Mutating a minibinder against Selenoprotein O

The target is Selenoprotein O from Alphaproteobacteria, possibly a single domain of it: MSTAEPQTIHTQLGPAFYDVVTPARFPQYILRYRNQRAAEQIGLQDLSDEQFIDHFGRFMPLQGSLPEPLALRYHGHQFGTYNPELGDGRGFLFAQYKDQQTGHLLDLGTKGSGRTPYARTADGRLTLKGGVREVLATELLTALNVPTSQSFSLIETGEALERHDEPSPTRSSVLVRLLHSHIRIGSFQRLAYLGQADNLEKSCCATQCVITILN

The starting binder has this sequence: MDEKFEELIEFLRSLEDDDDDDDDMDLEEFFEFLDGNGVFALVFKYVDEFWRSREDDGEVNEEDEEERLKQASRILRVKELFERLLEDIQ

The predicted pose of the binder on its target:
Amino acid sequence: MSTAEPQTIHTQLGPAFYDVVTPARFPQYILRYRNQRAAEQIGLQDLSDEQFIDHFGRFMPLQGSLPEPLALRYHGHQFGTYNPELGDGRGFLFAQYKDQQTGHLLDLGTKGSGRTPYARTADGRLTLKGGVREVLATELLTALNVPTSQSFSLIETGEALERHDEPSPTRSSVLVRLLHSHIRIGSFQRLAYLGQADNLEKSCCATQCVITILN
Amino acid sequence: MDEKFEELIEFLRSLEDDDDDDDDMDLEEFFEFLDGNGVFALVFKYVDEFWRSREDDGEVNEEDEEERLKQASRILRVKELFERLLEDIQ
């Protein structure tokens, strides 16, 4: 806690790049996976399991980081047509921290944490099987020194889901990931500065390309 | 050979896609692909080849030997995690 360096960098982009969202609430919170290595990377290693669930299952804000979750907008094209409504359908940016070793900006992003304004048909949910699959894949890639996002936490929600392509009802989960912020602080400051002039929306292709490339 | 290993890497990387519409992969097919002894035997073979190549180049010092042991330990912990999470989702 005392060594952690929480950040609020994405708020500097301005509201053209995100919507404030409210996390889903769930019947239960069962900790299935906690990545202690990733927690140490951002100075959160001393959280109790109960505190871990409070922040990464119930999404209590982390002190000094983002006060509210942000659903990120993607300004870009779909089927050759510009679509300003592209964005995250079932996840948000929850918090940001500096890496304790490198000082780079890291993002805590979520999957299955609720619908966002961009969830036209998706229910904003992630199956437990889907969460387990991603945890295992990313942990194996990490152990092989292949660049990947890190699975930070997996919490089962106690909620039953209907899915047409698998036996239902099925269990659900919330996944939190730790990943490099692909937009550097200087890029954010430049985009926020340009957003004060209407030229940022005219350069939306450049913004889309940066976000796509960094992913 | 590394063709099967590269296929494994590309498969695992496809699971990082933030495009949310593809989370319905058959979990049994995924776990059969990662079946414990076969996949982990390939993984340990690749890791061993990597470290032997670095030893041949004279690039392994005491810190590198610690990393080699940590990597082997992490791979074993991923195997244990795989077994535990499979049990949890029963």
């Amino acid at each position: 806690m005392s060594t952690a360096e929480p950040q609020t960098i994405h708020t500097q982009l301005g509201p053209a790049f995100y919507d404030v969202v409210t996390p889903a609430r769930f019947p239960q919170y069962i900790l299935r996976y906690r990545n202690q290595r990733a927690a140490e990377q951002i100075g959160l290693q001393d959280l109790s399991d109960e505190q871990f669930i409070d922040h990464f299952g119930r999404f209590m804000p982390l002190q000094g980081s983002l006060p509210e979750p942000l659903a990120l907008r993607y300004h870009g094209h779909q089927f050759g047509t510009y679509n300003p409504e592209l964005g995250d359908g079932r996840g948000f940016l929850f918090a940001q921290y500096k890496d304790q070793q490198t000082g780079h900006l890291l993002d805590l992003g979520t999957k299955g944490s609720g619908r966002t304004p961009y969830a036209r048909t998706a229910d904003g949910r992630l199956t437990l099987k889907g969460g387990v699959r991603e945890v295992l894949a990313t942990e194996l890639l990490t152990a092989l020194n292949v660049p990947t996002s890190q699975s930070f936490s997996l919490i089962e929600t106690g909620e039953a889901l209907e899915r047409h392509d698998e036996p239902s009802p099925t269990r659900s989960s919330v996944l939190v990931r730790l990943l490099h912020s692909h937009i550097r602080i200087g890029s954010f400051q430049r985009l926020a500065y340009l957003g004060q002039a209407d030229n940022l929306e005219k350069s939306c292709c450049a913004t889309q390309c940066v976000i796509t490339i960094l992913n | 050979m590394d063709e099967k290993f590269e296929e494994l890497i590309e498969f695992l990387r496809s699971l990082e896609d933030d495009d949310d519409d593809d989370d319905d992969m058959d979990l049994e097919e995924f776990f059969e692909f990662l079946d414990g002894n076969g996949v982990f035997a390939l993984v340990f073979k690749y890791v061993d080849e990597f470290w032997r190549s670095r030893e041949d180049d004279g690039e392994v010092n005491e810190e590198d030997e610690e990393e080699r042991l940590k990597q082997a330990s992490r791979i074993l912990r991923v195997k244990e995690l795989f077994e535990r999470l499979l049990e949890d989702i029963q």

Every structure and outcome described here comes from computation, and none has been measured in an experiment.

Round 1 makes the mutation V43S, following which the complex shows improved predicted binding. Valine, in the binder's third helix, rests against the target's L144, whereas the smaller serine only grazes L140 and L144. Elsewhere, the binder's E16 and D20 gain interactions with the target, while its F31 loses hydrophobic contacts. Removing bulk may let the helices settle differently, but the local contacts alone do not explain the gain. V43S joins the running best.

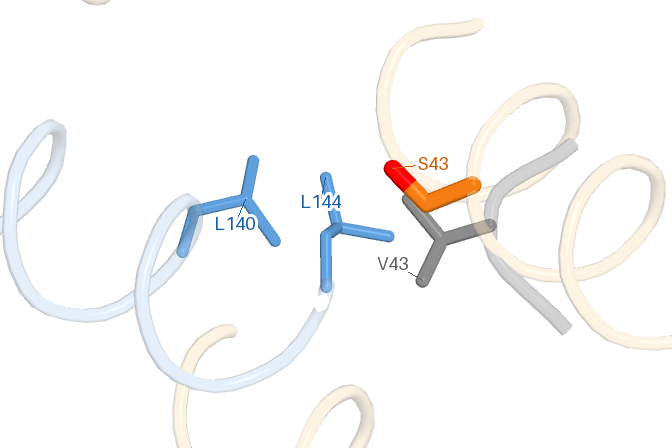
V43S beside the target's L140 and L144, with the old side chain in gray, the new one in orange and target residues in blue. Here and below, any dashes link polar atoms that lie close in one sampled model; a bond that most other predictions lack is treated as absent in the text.

Round 2 tries D21E/D26R/I89F, and the variant is predicted to perform worse than the running best. In the binder's acidic loop, E21 preserves the salt bridge to the target's R133, and R26 reaches the target's P167. At the end of the fourth helix, F89 still meets the target's L128 but gives up isoleucine's contact with R32 and its backbone hydrogen bond to R171. The aromatic ring may fit poorly, or arginine may be unwelcome near a basic surface. The causes cannot be separated, and all three mutations are dropped.

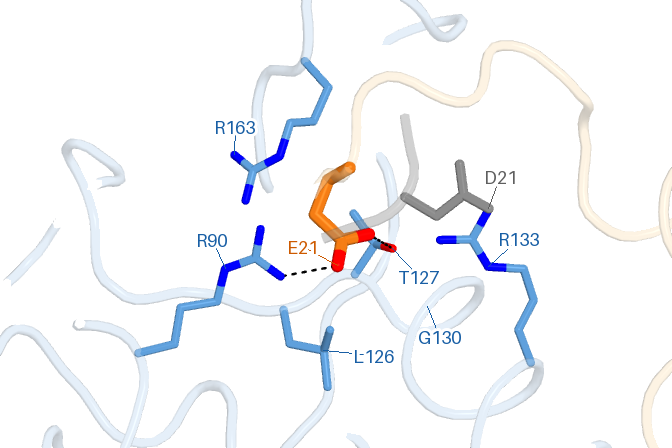
D21E with nearby target residues, including R90, R133 and R163.

Round 3 tests D24G, after which predicted affinity stands level with that of the running best. Both aspartate and glycine lie at the fringe of the target's D165. Removing a negative charge there might seem helpful, but the binder's D21 now sits near D165, and its D23 loses a backbone hydrogen bond to the target's K129. Aspartate stays.

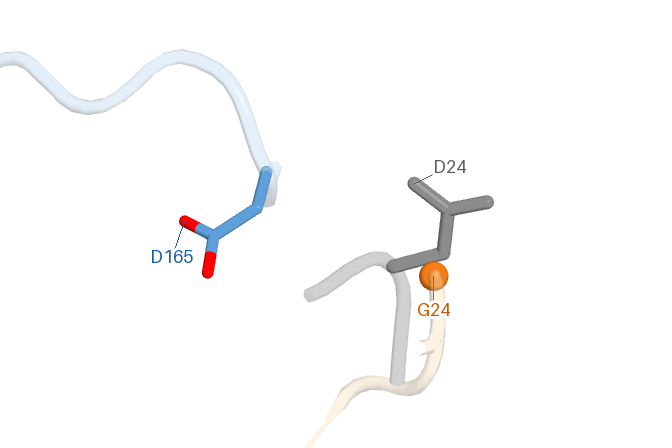
D24G near the target's D165.

Round 4 brings R13H/D22P/L34F, which is expected to improve binding. In the first helix, histidine exchanges arginine's hydrogen bond to the target's P147 backbone for contact with L141. In the loop, proline removes a negative charge close to the target's D165. In the second helix, phenylalanine reaches the target's L136, where leucine had no lasting contact. Better hydrophobic coverage and less repulsion are both plausible causes, though neither is tested alone. All three mutations are carried forward.

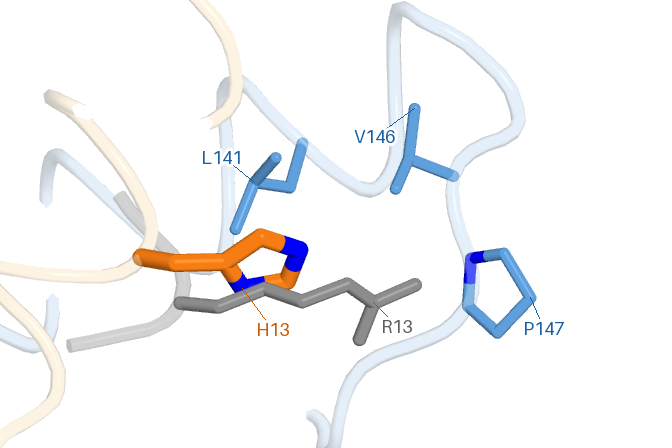
R13H beside the target's L141, V146 and P147.

In round 5, M25L/R77F/I89L yields parity in predicted affinity. The loop's hydrogen bond to the target's K129 survives M25L, as suits a bond made through the binder's backbone. In the fourth helix, F77 only brushes the target's Y33, where arginine had no stable partner. Leucine at 89 reproduces isoleucine's contacts with the target's R32, L128 and R171. These sites change little, and the running best is retained.

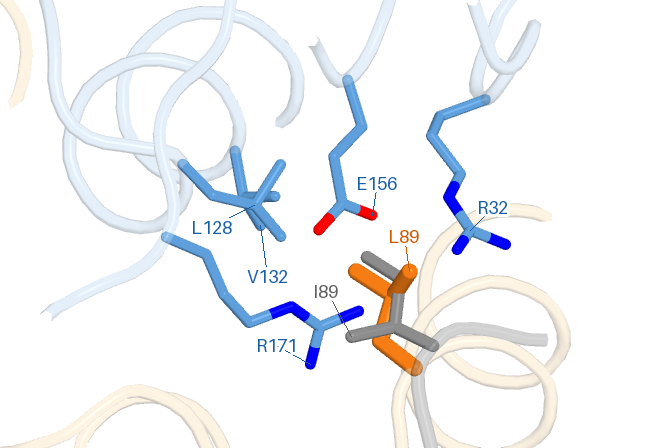
I89L among target residues including R32, L128 and R171.

Round 6 applies H13Q/E16L/K45R, for which the model expects unaltered binding. Glutamine lies against the target's L141 as histidine does. The binder's E16 contacts the target's T138 and L141 and hydrogen bonds to T148, while leucine instead settles against E134, A137 and T138. Position 45, in the third helix, engages the target with neither side chain. The binder's D21 also loses its salt bridge to R133 without an overall penalty. None of the mutations is kept.

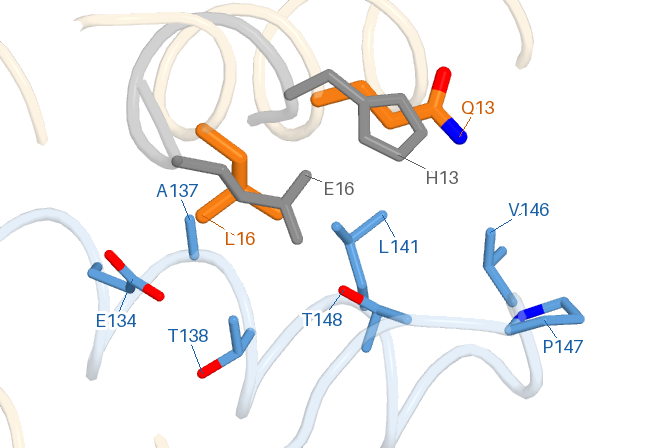
E16L and H13Q with target residues including E134, A137, T138, L141 and T148.

Round 7 takes E16L alone, and the modelled complex shows unchanged binding. Leucine again trades the hydrogen bond to the target's T148 for packing on E134, A137 and T138, and the binder's L15 gains a backbone hydrogen bond to R133. Isolating the mutation suggests that polar and nonpolar contacts are worth about the same at this end of the first helix. Glutamate remains.

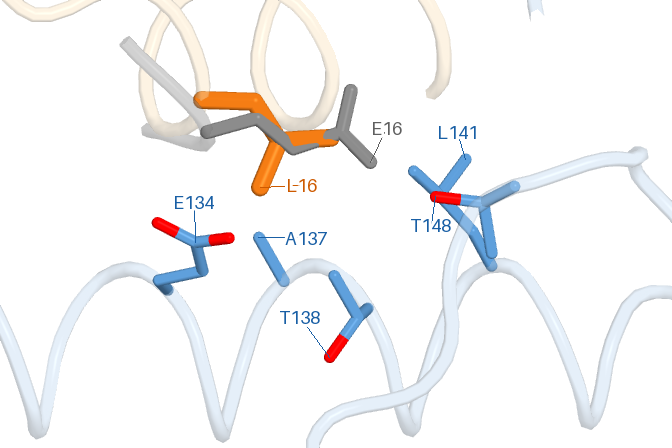
E16L beside the target's E134, A137, T138, L141 and T148.

Round 8 introduces F30Y/F31A/R74Y, predicted to perform worse against the target than the running best. In the second helix, Y30 adds a hydrogen bond to the target's R133 backbone and touches L136, but no longer lies against K129. Alanine at 31 forfeits the contact with the target's V132, and the binder's L27 slips off L128 and V132. In the fourth helix, Y74 replaces a hydrogen bond to the target's N145 with one to E139 and spreads over R37, T142 and A143. The new contacts may fail to repay the hydrophobic packing lost around V132. The set is discarded.

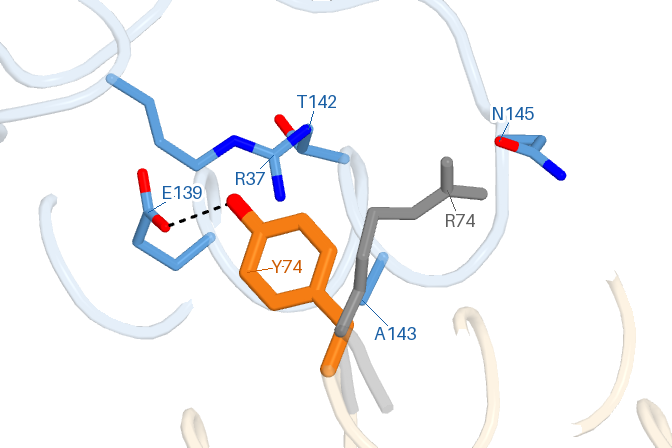
R74Y with the target's R37, E139, T142, A143 and N145.

Round 9 makes E32A, leaving computed affinity level with that of the running best. This second-helix position of the binder has no persistent target contact as either glutamate or alanine, which probably explains the indifference. The mutation is not adopted.

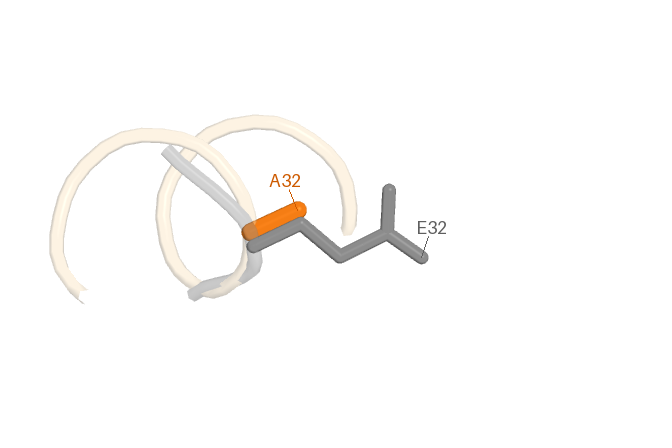
E32A, with no target residue close enough to be drawn.

Round 10 tries V39P, which is expected to weaken binding. Valine in the third helix sits against the target's L140, and proline scarcely reaches it. Proline also lacks an amide hydrogen and restricts the backbone, so the disturbance may spread. Consistent with that, the binder's D21 and M25 lose their bonds to the target's R133 and K129, although other polar contacts form nearby. Valine is retained.

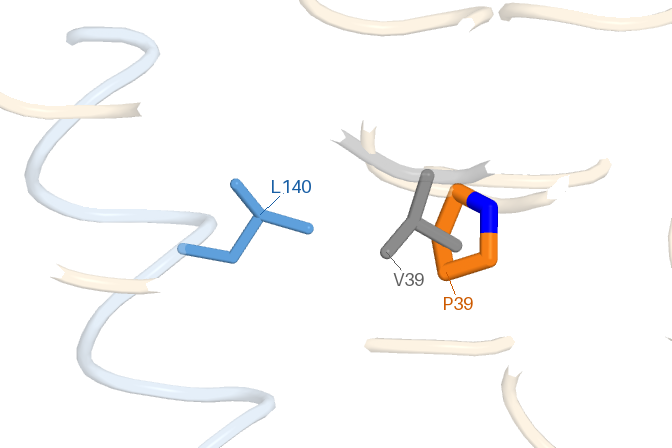
V39P beside the target's L140.

In round 11, H13I/D23K/L27S gives a loss of predicted affinity. Isoleucine maintains the contact with the target's L141. The loop's D23, however, forms salt bridges with the target's K129 and R133, and lysine removes both while bringing a like charge. At 27, in the second helix, leucine covers the target's L128, K129 and V132, whereas serine retains only K129. The whole binder shifts on the target. Charge reversal and lost hydrophobic packing are both likely contributors, and the running best stands.

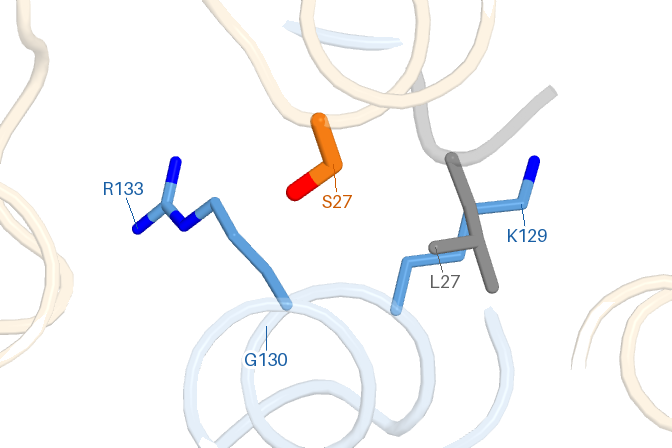
L27S near the target's K129, G130 and R133, with the old binder laid onto the new pose.

Round 12 tests L27I/F30H/I75L, and here the model expects diminished binding. I27 and H30 keep the same target partners as their predecessors, though histidine offers a smaller, more polar ring to the aliphatic stems of K129 and R133. In the fourth helix, position 75 moves from the target's L140 to A143, and the binder's V39 also leaves L140. Uncovering that leucine may matter, but no single mutation can be blamed. None is carried forward.

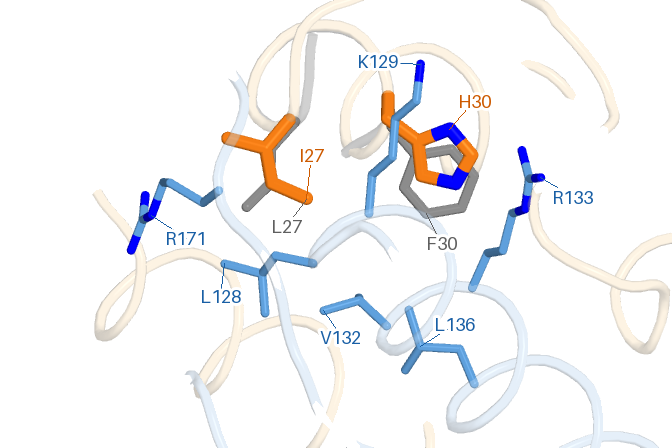
L27I and F30H with target residues including L128, K129, V132 and R133.

Round 13 combines L15F/S43M/L81R, following which the complex shows impaired predicted binding. In the first helix, F15 adds the target's E134 to leucine's contacts with R133 and A137. Methionine at 43 packs against the target's L140 and L144, restoring bulk where shrinking valine was favorable. In the fourth helix, R81 keeps the target's Y33 but loses L136, placing a charge beside a hydrophobic patch. Either of these latter mutations could account for the decline, and the set is rejected.

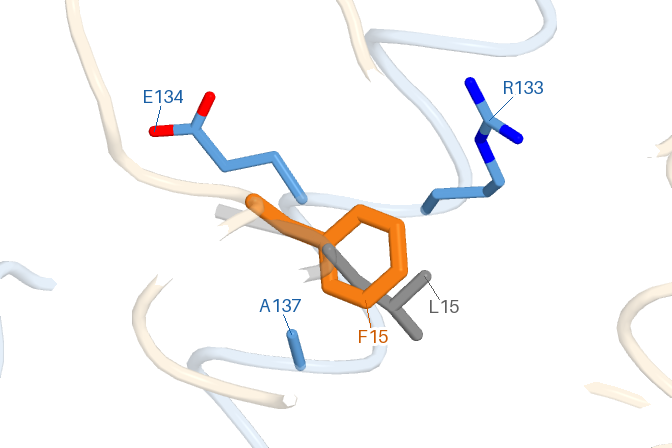
L15F against the target's R133, E134 and A137.

Round 14 makes D17S/D23W/L85V, a variant computed to perform worse than the running best. Loop position 17 is marginal to the interface as either aspartate or serine. Tryptophan at 23, like lysine earlier, cannot form the salt bridges to the target's K129 and R133. In the fourth helix, the shorter V85 touches the target's V132 in place of R32 and L136. Both replacements of D23 occur in weaker variants, which suggests that its charge matters, although neither is isolated. The running best is unchanged.

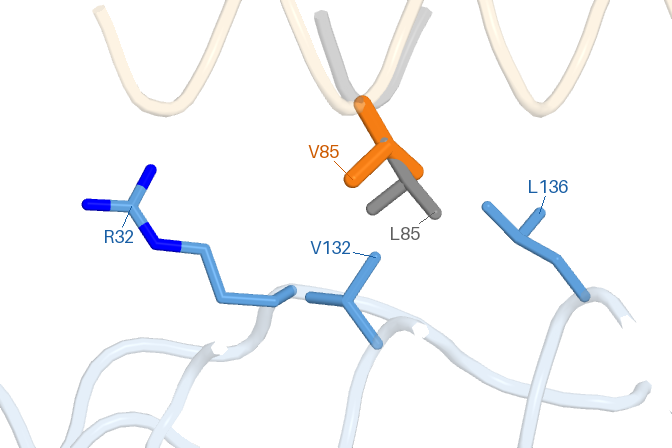
L85V with the target's R32, V132 and L136.

Round 15 applies H13R/R74N/I89L, after which predicted affinity stands level with that of the running best. Arginine at 13 recovers its hydrogen bond to the target's P147 backbone. N74 stays against the target's A143 but loses the bond to N145, and L89 again mimics isoleucine. This tolerance of arginine hints that the gain in round 4 owes more to D22P or L34F than to R13H, though the accompanying mutations leave room for doubt. The set is not kept.

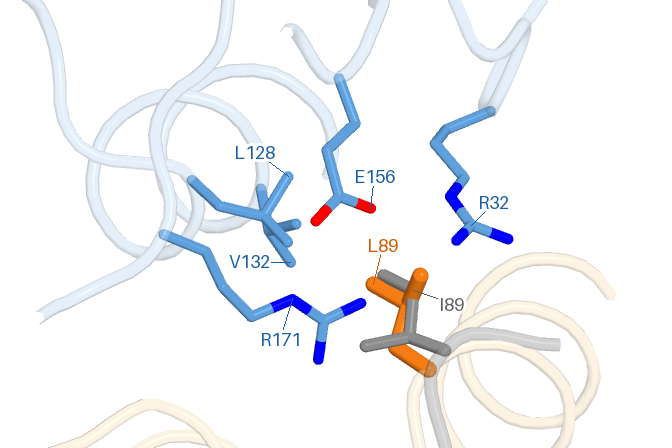
I89L with nearby target residues, including R32, L128 and R171.

The best design overall is that of round 4, which carries R13H/D22P/L34F/V43S. Its predicted binding is far better than that of the starting binder, and its interface is modelled with confidence.

Its sequence is: MDEKFEELIEFLHSLEDDDDDPDDMDLEEFFEFFDGNGVFALSFKYVDEFWRSREDDGEVNEEDEEERLKQASRILRVKELFERLLEDIQ

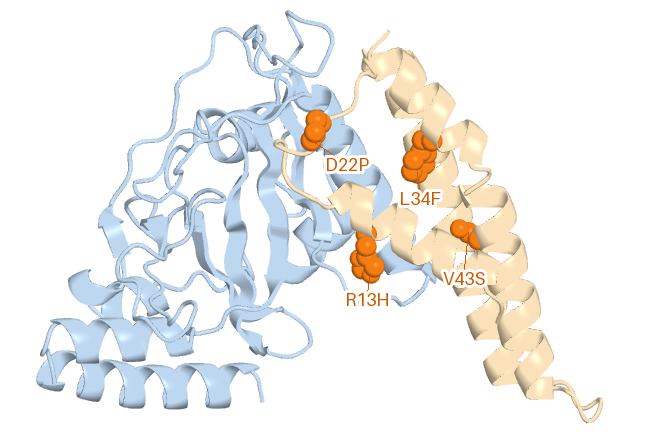
The whole final complex, with the target in pale blue, the binder in pale orange and the side chains that differ from the start as orange spheres.

The predictions favor a binder that covers the target's helical surface from L128 to L144 with hydrophobic side chains. The binder's L27 and F31 meet V132, its F34, L81, F82 and L85 gather around L136, and its V39, F40, I75 and V78 cover L140. The binder's F5, I9, L12 and L15, never varied alone, extend the coverage over the target's A137, L141 and L144. The target's basic K129 and R133 appear best served by an acidic side chain at binder position 23, with phenylalanine at 30 along their stems.

The models also prefer a small serine at binder position 43 and accept either isoleucine or leucine at 89, while positions 13, 16, 24 and 32 tolerate the alternatives seen in neutral rounds. They disfavor proline at 39 and, less certainly because the mutations come in groups, loss of the charge at 23, smaller side chains at 27, 31 or 85, and arginine at 81. Added contacts do not reliably improve predicted binding when the existing hydrophobic packing or charge pairing is given up.